On PhnB, a putative glyoxalase superfamily protein, our nanobody covers a patch of strands and neighboring loops. The strands offer largely hydrophobic side chains, including several methionines, while the loops are more polar and charged.

Target sequence: MNLPNGYQQVMPYLIVPRAAAFMAFVQTVFGATERMKVMRDESLIMHAELQIGGSVIMLADATEEYQQQNAGLFICVENCDETYKIAMDNGAECVMEPVNQDYGRSAGIIDPFGNTWWVTSDVK

Starting nanobody: QVQLVETGGGLVQPGGSLRLSCTASGFTVSDYMMHWVRQAPGKGLEWLSGIRGRDGRAFYADSVKGRFTISRDNAKNTLYLQMNSLQPDDTAVYFCAKDLGDDHIFPFAYWGQGTQVTVSS

Predicted structure:
Amino acid sequence: MNLPNGYQQVMPYLIVPRAAAFMAFVQTVFGATERMKVMRDESLIMHAELQIGGSVIMLADATEEYQQQNAGLFICVENCDETYKIAMDNGAECVMEPVNQDYGRSAGIIDPFGNTWWVTSDVK
Amino acid sequence: QVQLVETGGGLVQPGGSLRLSCTASGFTVSDYMMHWVRQAPGKGLEWLSGIRGRDGRAFYADSVKGRFTISRDNAKNTLYLQMNSLQPDDTAVYFCAKDLGDDHIFPFAYWGQGTQVTVSS
């Protein structure tokens, strides 16, 4: 298998509305950095990649042929409460307020683009 | 069997030029979007350029626009990357890649083995 460095064997590929705004959301809320962006035209993204820590998320704007495909994502962060607050300040909707669980302190949000994020950090 | 073979890499001085070739077998290059990407030592992949199969429209990353030119020869089923004004930051392994489709970039369908480009002062 010919897998370039910096990619994982499985990577989410999201097809979302307003992909540029989605990239900004993930950069602001989760500290992502842009790895790659290829435009279809002046406004629509043909393909883009975001780096979050050691992981890559791929994405594109929805088209007639490739319609919206969302995901549920589990993400480990430094501070669940802080990340939850930033997400809510940036238009996310609550699924589960931060609460202590057996596996850590966890929250759930739905981003403005249809994806669910389960945000977890160490219990403080 | 889909196969992509890159050639044309080598050692070049700053300001120099190289032309990379990618010979494809097992598919017709004009049916798919084709790409050039590179990976510098210790860094992630960087997409450089793409060419749409159906009409040959070329796309470029800002970092190489004006210096690199993607092209193809459909009769030889071959993709090219002309690289001019090379700088040390262009040192990398260069890969060609086949997309899954013609109107959607998914550069992970198939990759070549890569060709090394070294720009050394």

Every structure and binding effect described here is computed rather than measured. Residues are numbered sequentially along each chain, not by an antibody scheme. The starting nanobody is our first lead.

Binder Met33, in CDR1, rests against target Met46, while Arg57, in CDR2, makes no lasting contact. Would M33Y/R57N make the binder better?

Result: Probably, yes. The predicted gain is large, and this design becomes the current lead. Tyr33 keeps the Met46 contact and hydrogen-bonds to the backbone of target Met39, while Asn57 stays unengaged. The nanobody shifts, bringing its Trp47 against target Met39 and its Phe59 against target Asp41 and Glu42, and giving up some other contacts. Tyrosine's pairing of a ring with a hydroxyl plausibly helps, but this design cannot separate the two mutations.

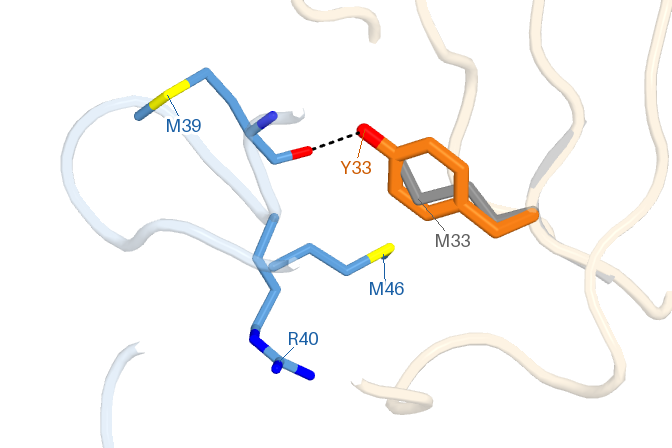
M33Y near target Met39, Arg40 and Met46, with the old binder overlaid on the new pose (old side chain gray, new orange, target residues blue). Each close-up shows one of several predicted models, with close polar atoms joined by dashes; the text goes by what most predictions agree on, which may be fewer bonds.

Binder His104, in CDR3, only grazes target Arg40, Met46 and Tyr66. Is the H104Q variant worth pursuing for binding?

Result: Yes, it is predicted to bind better, and H104Q joins the current lead. The backbone of Gln104 hydrogen-bonds to target Arg40. A flexible polar side chain may let the loop settle where a ring does not.

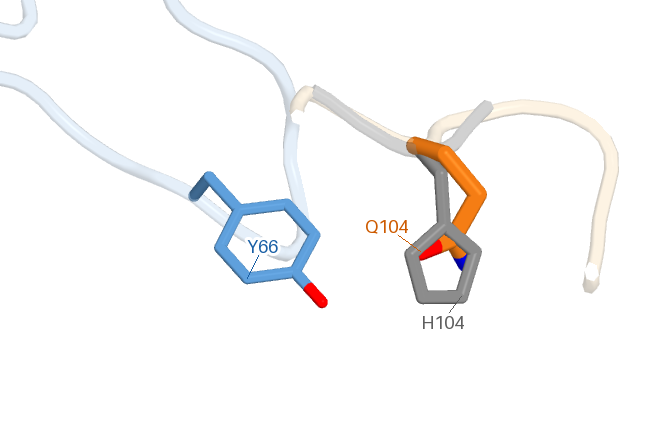
H104Q beside target Tyr66.

Binder Leu100, also in CDR3, has no persistent contact with the target. So if we introduce L100N, does binding go down?

Result: Yes, predicted binding drops sharply, and Leu100 stays. Asn100 makes no lasting contact either, so the interface offers no explanation. Leucine may support the loop's own shape.

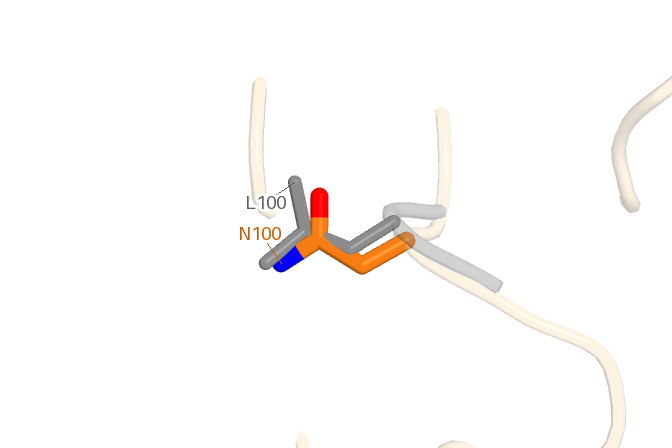
L100N, with no target residue near enough to draw.

Next door, binder Asp99 brushes target Met46. Put plainly, does D99S help or harm binding?

Result: Neither, really. The prediction is about the same, so the lead is unchanged. Ser99 has no steady partner, and binder His35 loses its contact with target Met46. The acidic group appears dispensable.

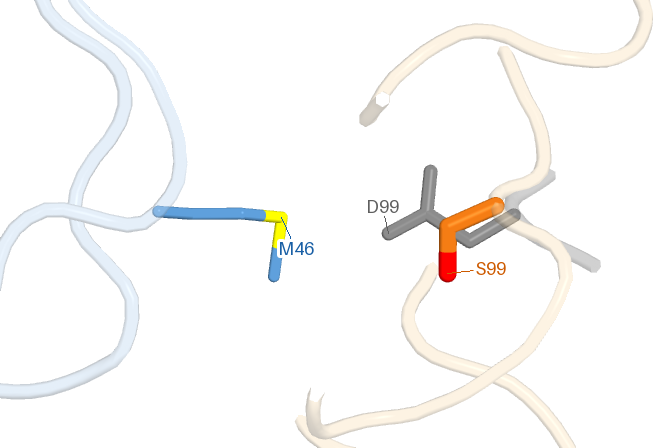
D99S beside target Met46.

Binder Asp103, in CDR3, lightly touches target Arg40, Thr63 and Tyr66, much as binder Asp99 does target Met46. Is D99S/D103G harmful or helpful?

Result: Harmful, apparently, and the pair is set aside. Ser99 skims target Met46, and Gly103 skims target Arg40 and Met46. Binder Gln104 gains contact with target Tyr66, but binder Ile105 loses its backbone hydrogen bond to target His47. Since D99S alone is neutral, suspicion falls on glycine, which may loosen the loop.

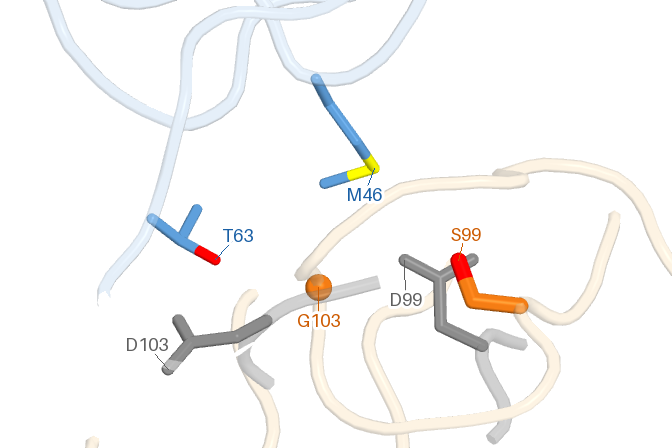
D99S/D103G with target Met46 and Thr63.

Binder Phe59, in CDR2, lies against target Asp41 and Glu42, and binder Phe106, in CDR3, against target Tyr13. Would F59R/F106D make the binder better?

Result: Probably not; it looks far worse, and both phenylalanines stay. The variant cannot be placed reliably on the target, so its contacts are unknown. Trading two rings for charges probably costs packing, though neither mutation can be blamed alone.

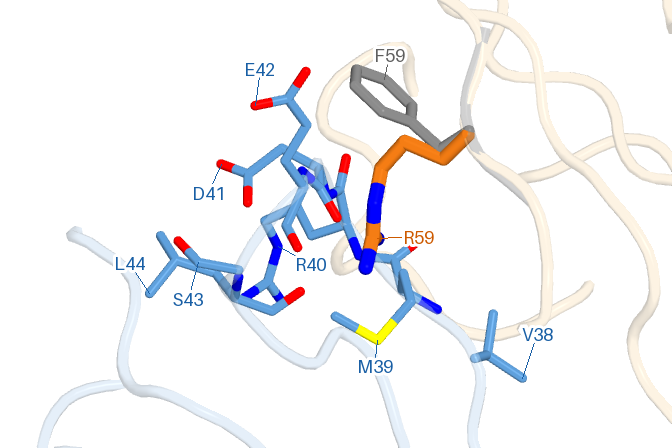
F59R overlaid on the earlier pose, beside target residues Val38 through Leu44.

Binder Gln104 hydrogen-bonds through its backbone to target Arg40. Is Q104Y worth pursuing for binding?

Result: No, it is predicted to bind far worse, and we keep glutamine. Tyr104 loses that bond and only brushes target Arg40, Met46 and Tyr66, while binder Asp103 comes near the like-charged target Glu65. The bulky ring may displace the loop.

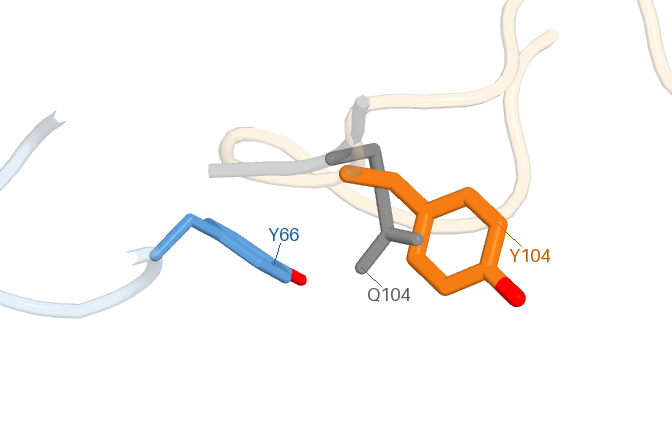
Q104Y beside target Tyr66.

The ring of binder Phe106 leans on target Tyr13. If we introduce F106T, does binding go down?

Result: Yes, it drops in the prediction, so Phe106 remains. Threonine hardly reaches Tyr13, suggesting that it is too small to replace the aromatic contact.

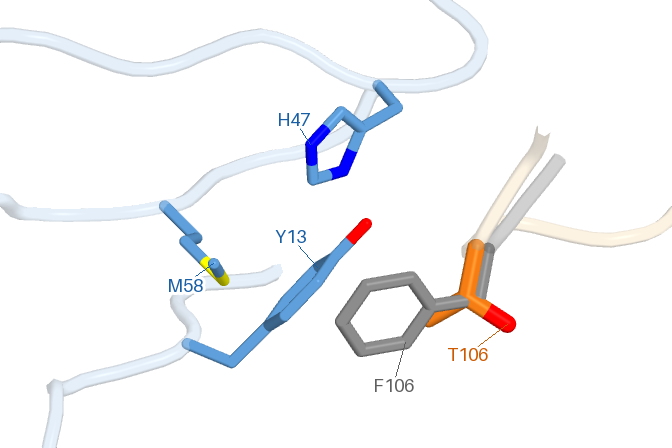
F106T with target Tyr13, His47 and Met58.

Binder Leu100 has no steady target partner, and binder Asp103 only grazes target Arg40, Thr63 and Tyr66. Does L100N/D103G help or harm binding?

Result: It harms predicted binding greatly and is dropped. Asn100 remains unengaged, and Gly103 skims target Arg40 and Met46. The backbone bonds from binder Gln104 to target Arg40 and binder Ile105 to target His47 disappear, as does binder His35's contact with target Met46. L100N alone is already very costly, so glycine's share is unclear.

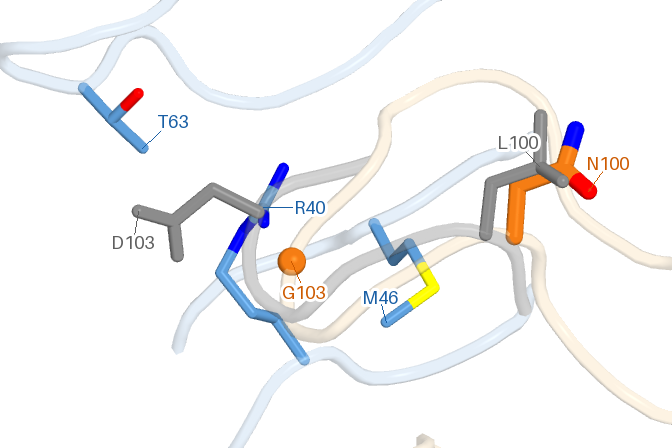
L100N/D103G with target Arg40, Met46 and Thr63.

Binder Phe108, in CDR3, covers target Met36 and Val38. Is F108E harmful or helpful?

Result: Very harmful, apparently, so the current lead stands. No dependable bound arrangement emerges. A likely reason is that charged glutamate suits this hydrophobic stretch of strand poorly.

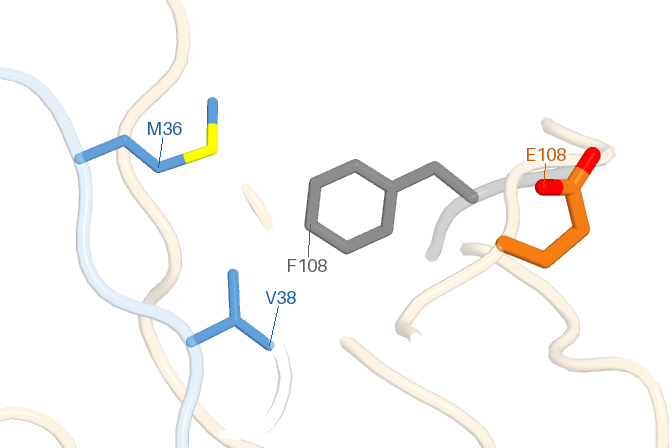
F108E overlaid on the earlier pose, with target Met36 and Val38.

Binder Ile105, in CDR3, nestles among target Tyr13, Ile15, Ala60 and Tyr66, and its backbone hydrogen-bonds to target Tyr13 and His47. Would I105E make the binder better?

Result: Probably not; it looks far worse, and isoleucine stays. Glu105 retains only the Tyr13 bond and the Tyr66 contact, and binder His35, Phe59 and Gln104 also lose interactions. Burying a charge means stripping away its water, a cost this largely nonpolar pocket probably cannot repay.

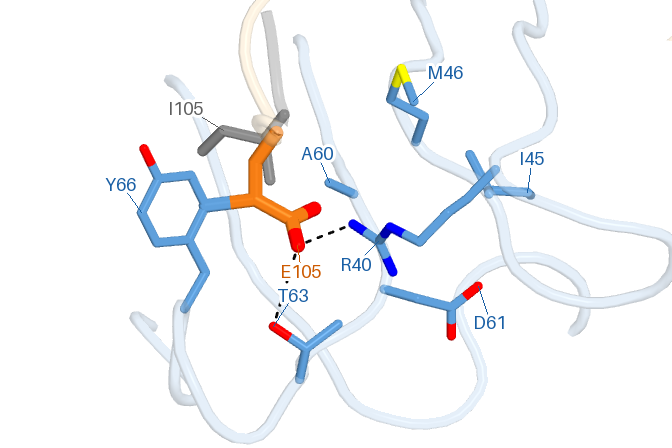
I105E among target residues including Arg40, Met46, Ala60 and Tyr66.

Binder Ser30, in CDR1, makes no lasting contact, while binder Gln104 has its backbone bond to target Arg40. Is S30G/Q104F worth pursuing?

Result: No, its computed binding is far worse, and neither mutation is kept. Gly30 stays unengaged. Phe104 exchanges the bond for packing against target Val38, Met46 and His47, and binder Asp103 again approaches target Glu65. The resemblance to Q104Y points toward the ring, without clearing S30G.

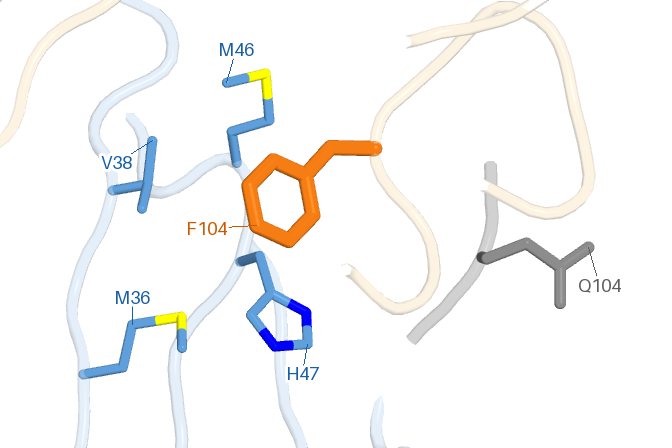
Q104F with target Met36, Val38, Met46 and His47, the old binder overlaid on the new pose.

Now take binder Leu100, with no steady target contact, together with binder Gln104, bonded to target Arg40. If we introduce L100N/Q104F, does binding go down?

Result: Yes, modelled binding falls steeply, and the lead holds. Asn100 finds no partner, while Phe104 bonds through its backbone to target Tyr13 instead and rests on target Tyr66. Binder Ile105 loses its bond to target His47, and binder Pro107 leaves target Val38. L100N could explain the fall by itself.

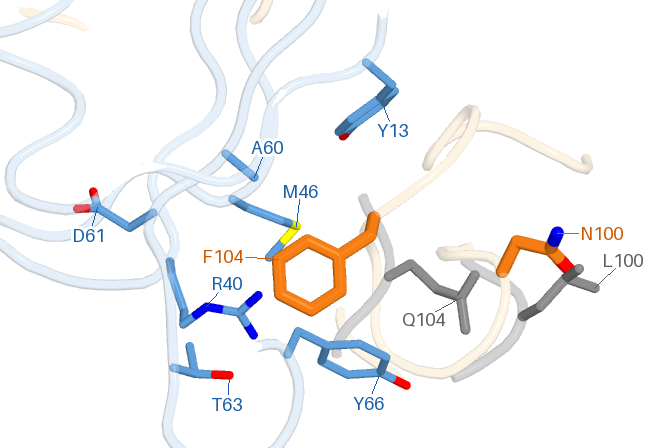
L100N/Q104F with target residues including Tyr13, Arg40 and Tyr66, the old binder overlaid on the new pose.

Binder Tyr33 touches target Met46 and hydrogen-bonds to the backbone of target Met39. Does the reversal Y33M help or harm binding?

Result: It harms predicted binding severely, so tyrosine stays. Methionine still reaches Met46 but lacks the hydrogen bond, and binder His35, Leu45 and Trp47 lose their respective contacts with target Met46, Met36 and Met39. This isolates the value of Tyr33, whose hydroxyl may anchor the pose.

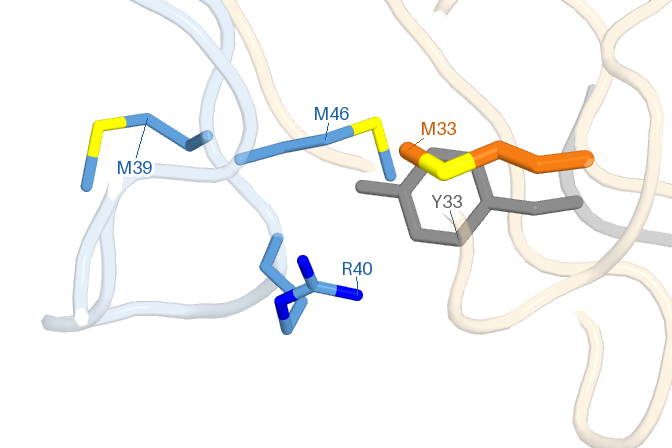
Y33M with target Met39, Arg40 and Met46.

Binder Phe59 lies along the target loop at Asp41 and Glu42. Is F59N harmful or helpful?

Result: Harmful, apparently, by a wide margin, and it is not kept. The nanobody shifts, and Asn59 meets target Val38 instead. Binder Trp47, Gln104 and Ile105 gain contacts, but its His35 and Leu45 lose theirs, and the Tyr33 hydrogen bond breaks. Even beside an acidic loop, a broad ring seems to brace the binder better than a small polar group.

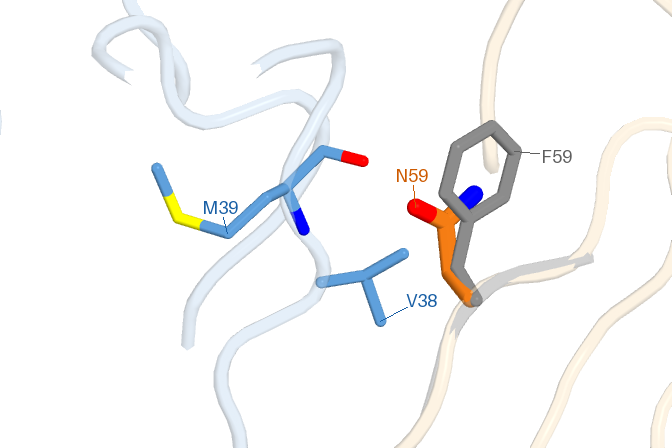
F59N with target Val38 and Met39, the old binder overlaid on the new pose.

The best design overall is M33Y/R57N/H104Q. It is predicted to bind far better than the starting nanobody, with moderate confidence in the modelled interface.

Final sequence: QVQLVETGGGLVQPGGSLRLSCTASGFTVSDYYMHWVRQAPGKGLEWLSGIRGRDGNAFYADSVKGRFTISRDNAKNTLYLQMNSLQPDDTAVYFCAKDLGDDQIFPFAYWGQGTQVTVSS

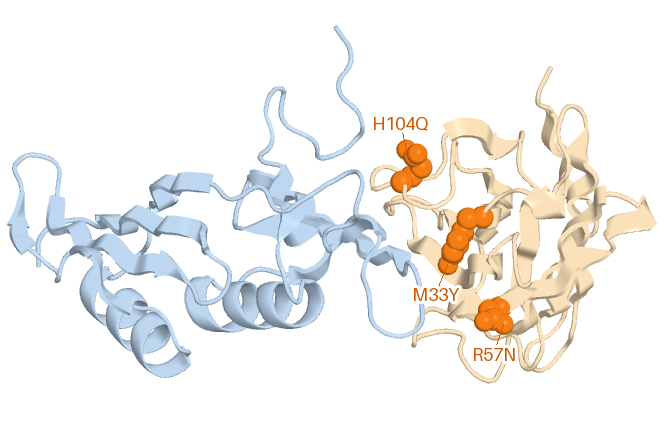
The whole final complex, with the target pale blue, the binder pale orange and the mutated side chains as orange spheres.

For this target, the predictions favor hydrophobic coverage of the strands, held in place by hydrogen bonds involving backbone atoms. They favor tyrosine at binder position 33 to reach the backbone of target Met39, and phenylalanine at 59 against target Asp41 and Glu42. In CDR3, they prefer flexible, polar glutamine at 104, hydrophobic isoleucine at 105, and aromatic rings at 106, facing target Tyr13, and 108, facing target Met36 and Val38. Binder His35, Leu45, Trp47 and Pro107 complete the interface, though no design here varies them.

The predictions disfavor charged or small polar replacements for the tested packing residues, and bulky rings at binder position 104. Binder Asp99 tolerates serine, but Leu100 and probably Asp103 are best retained, however little they touch the target.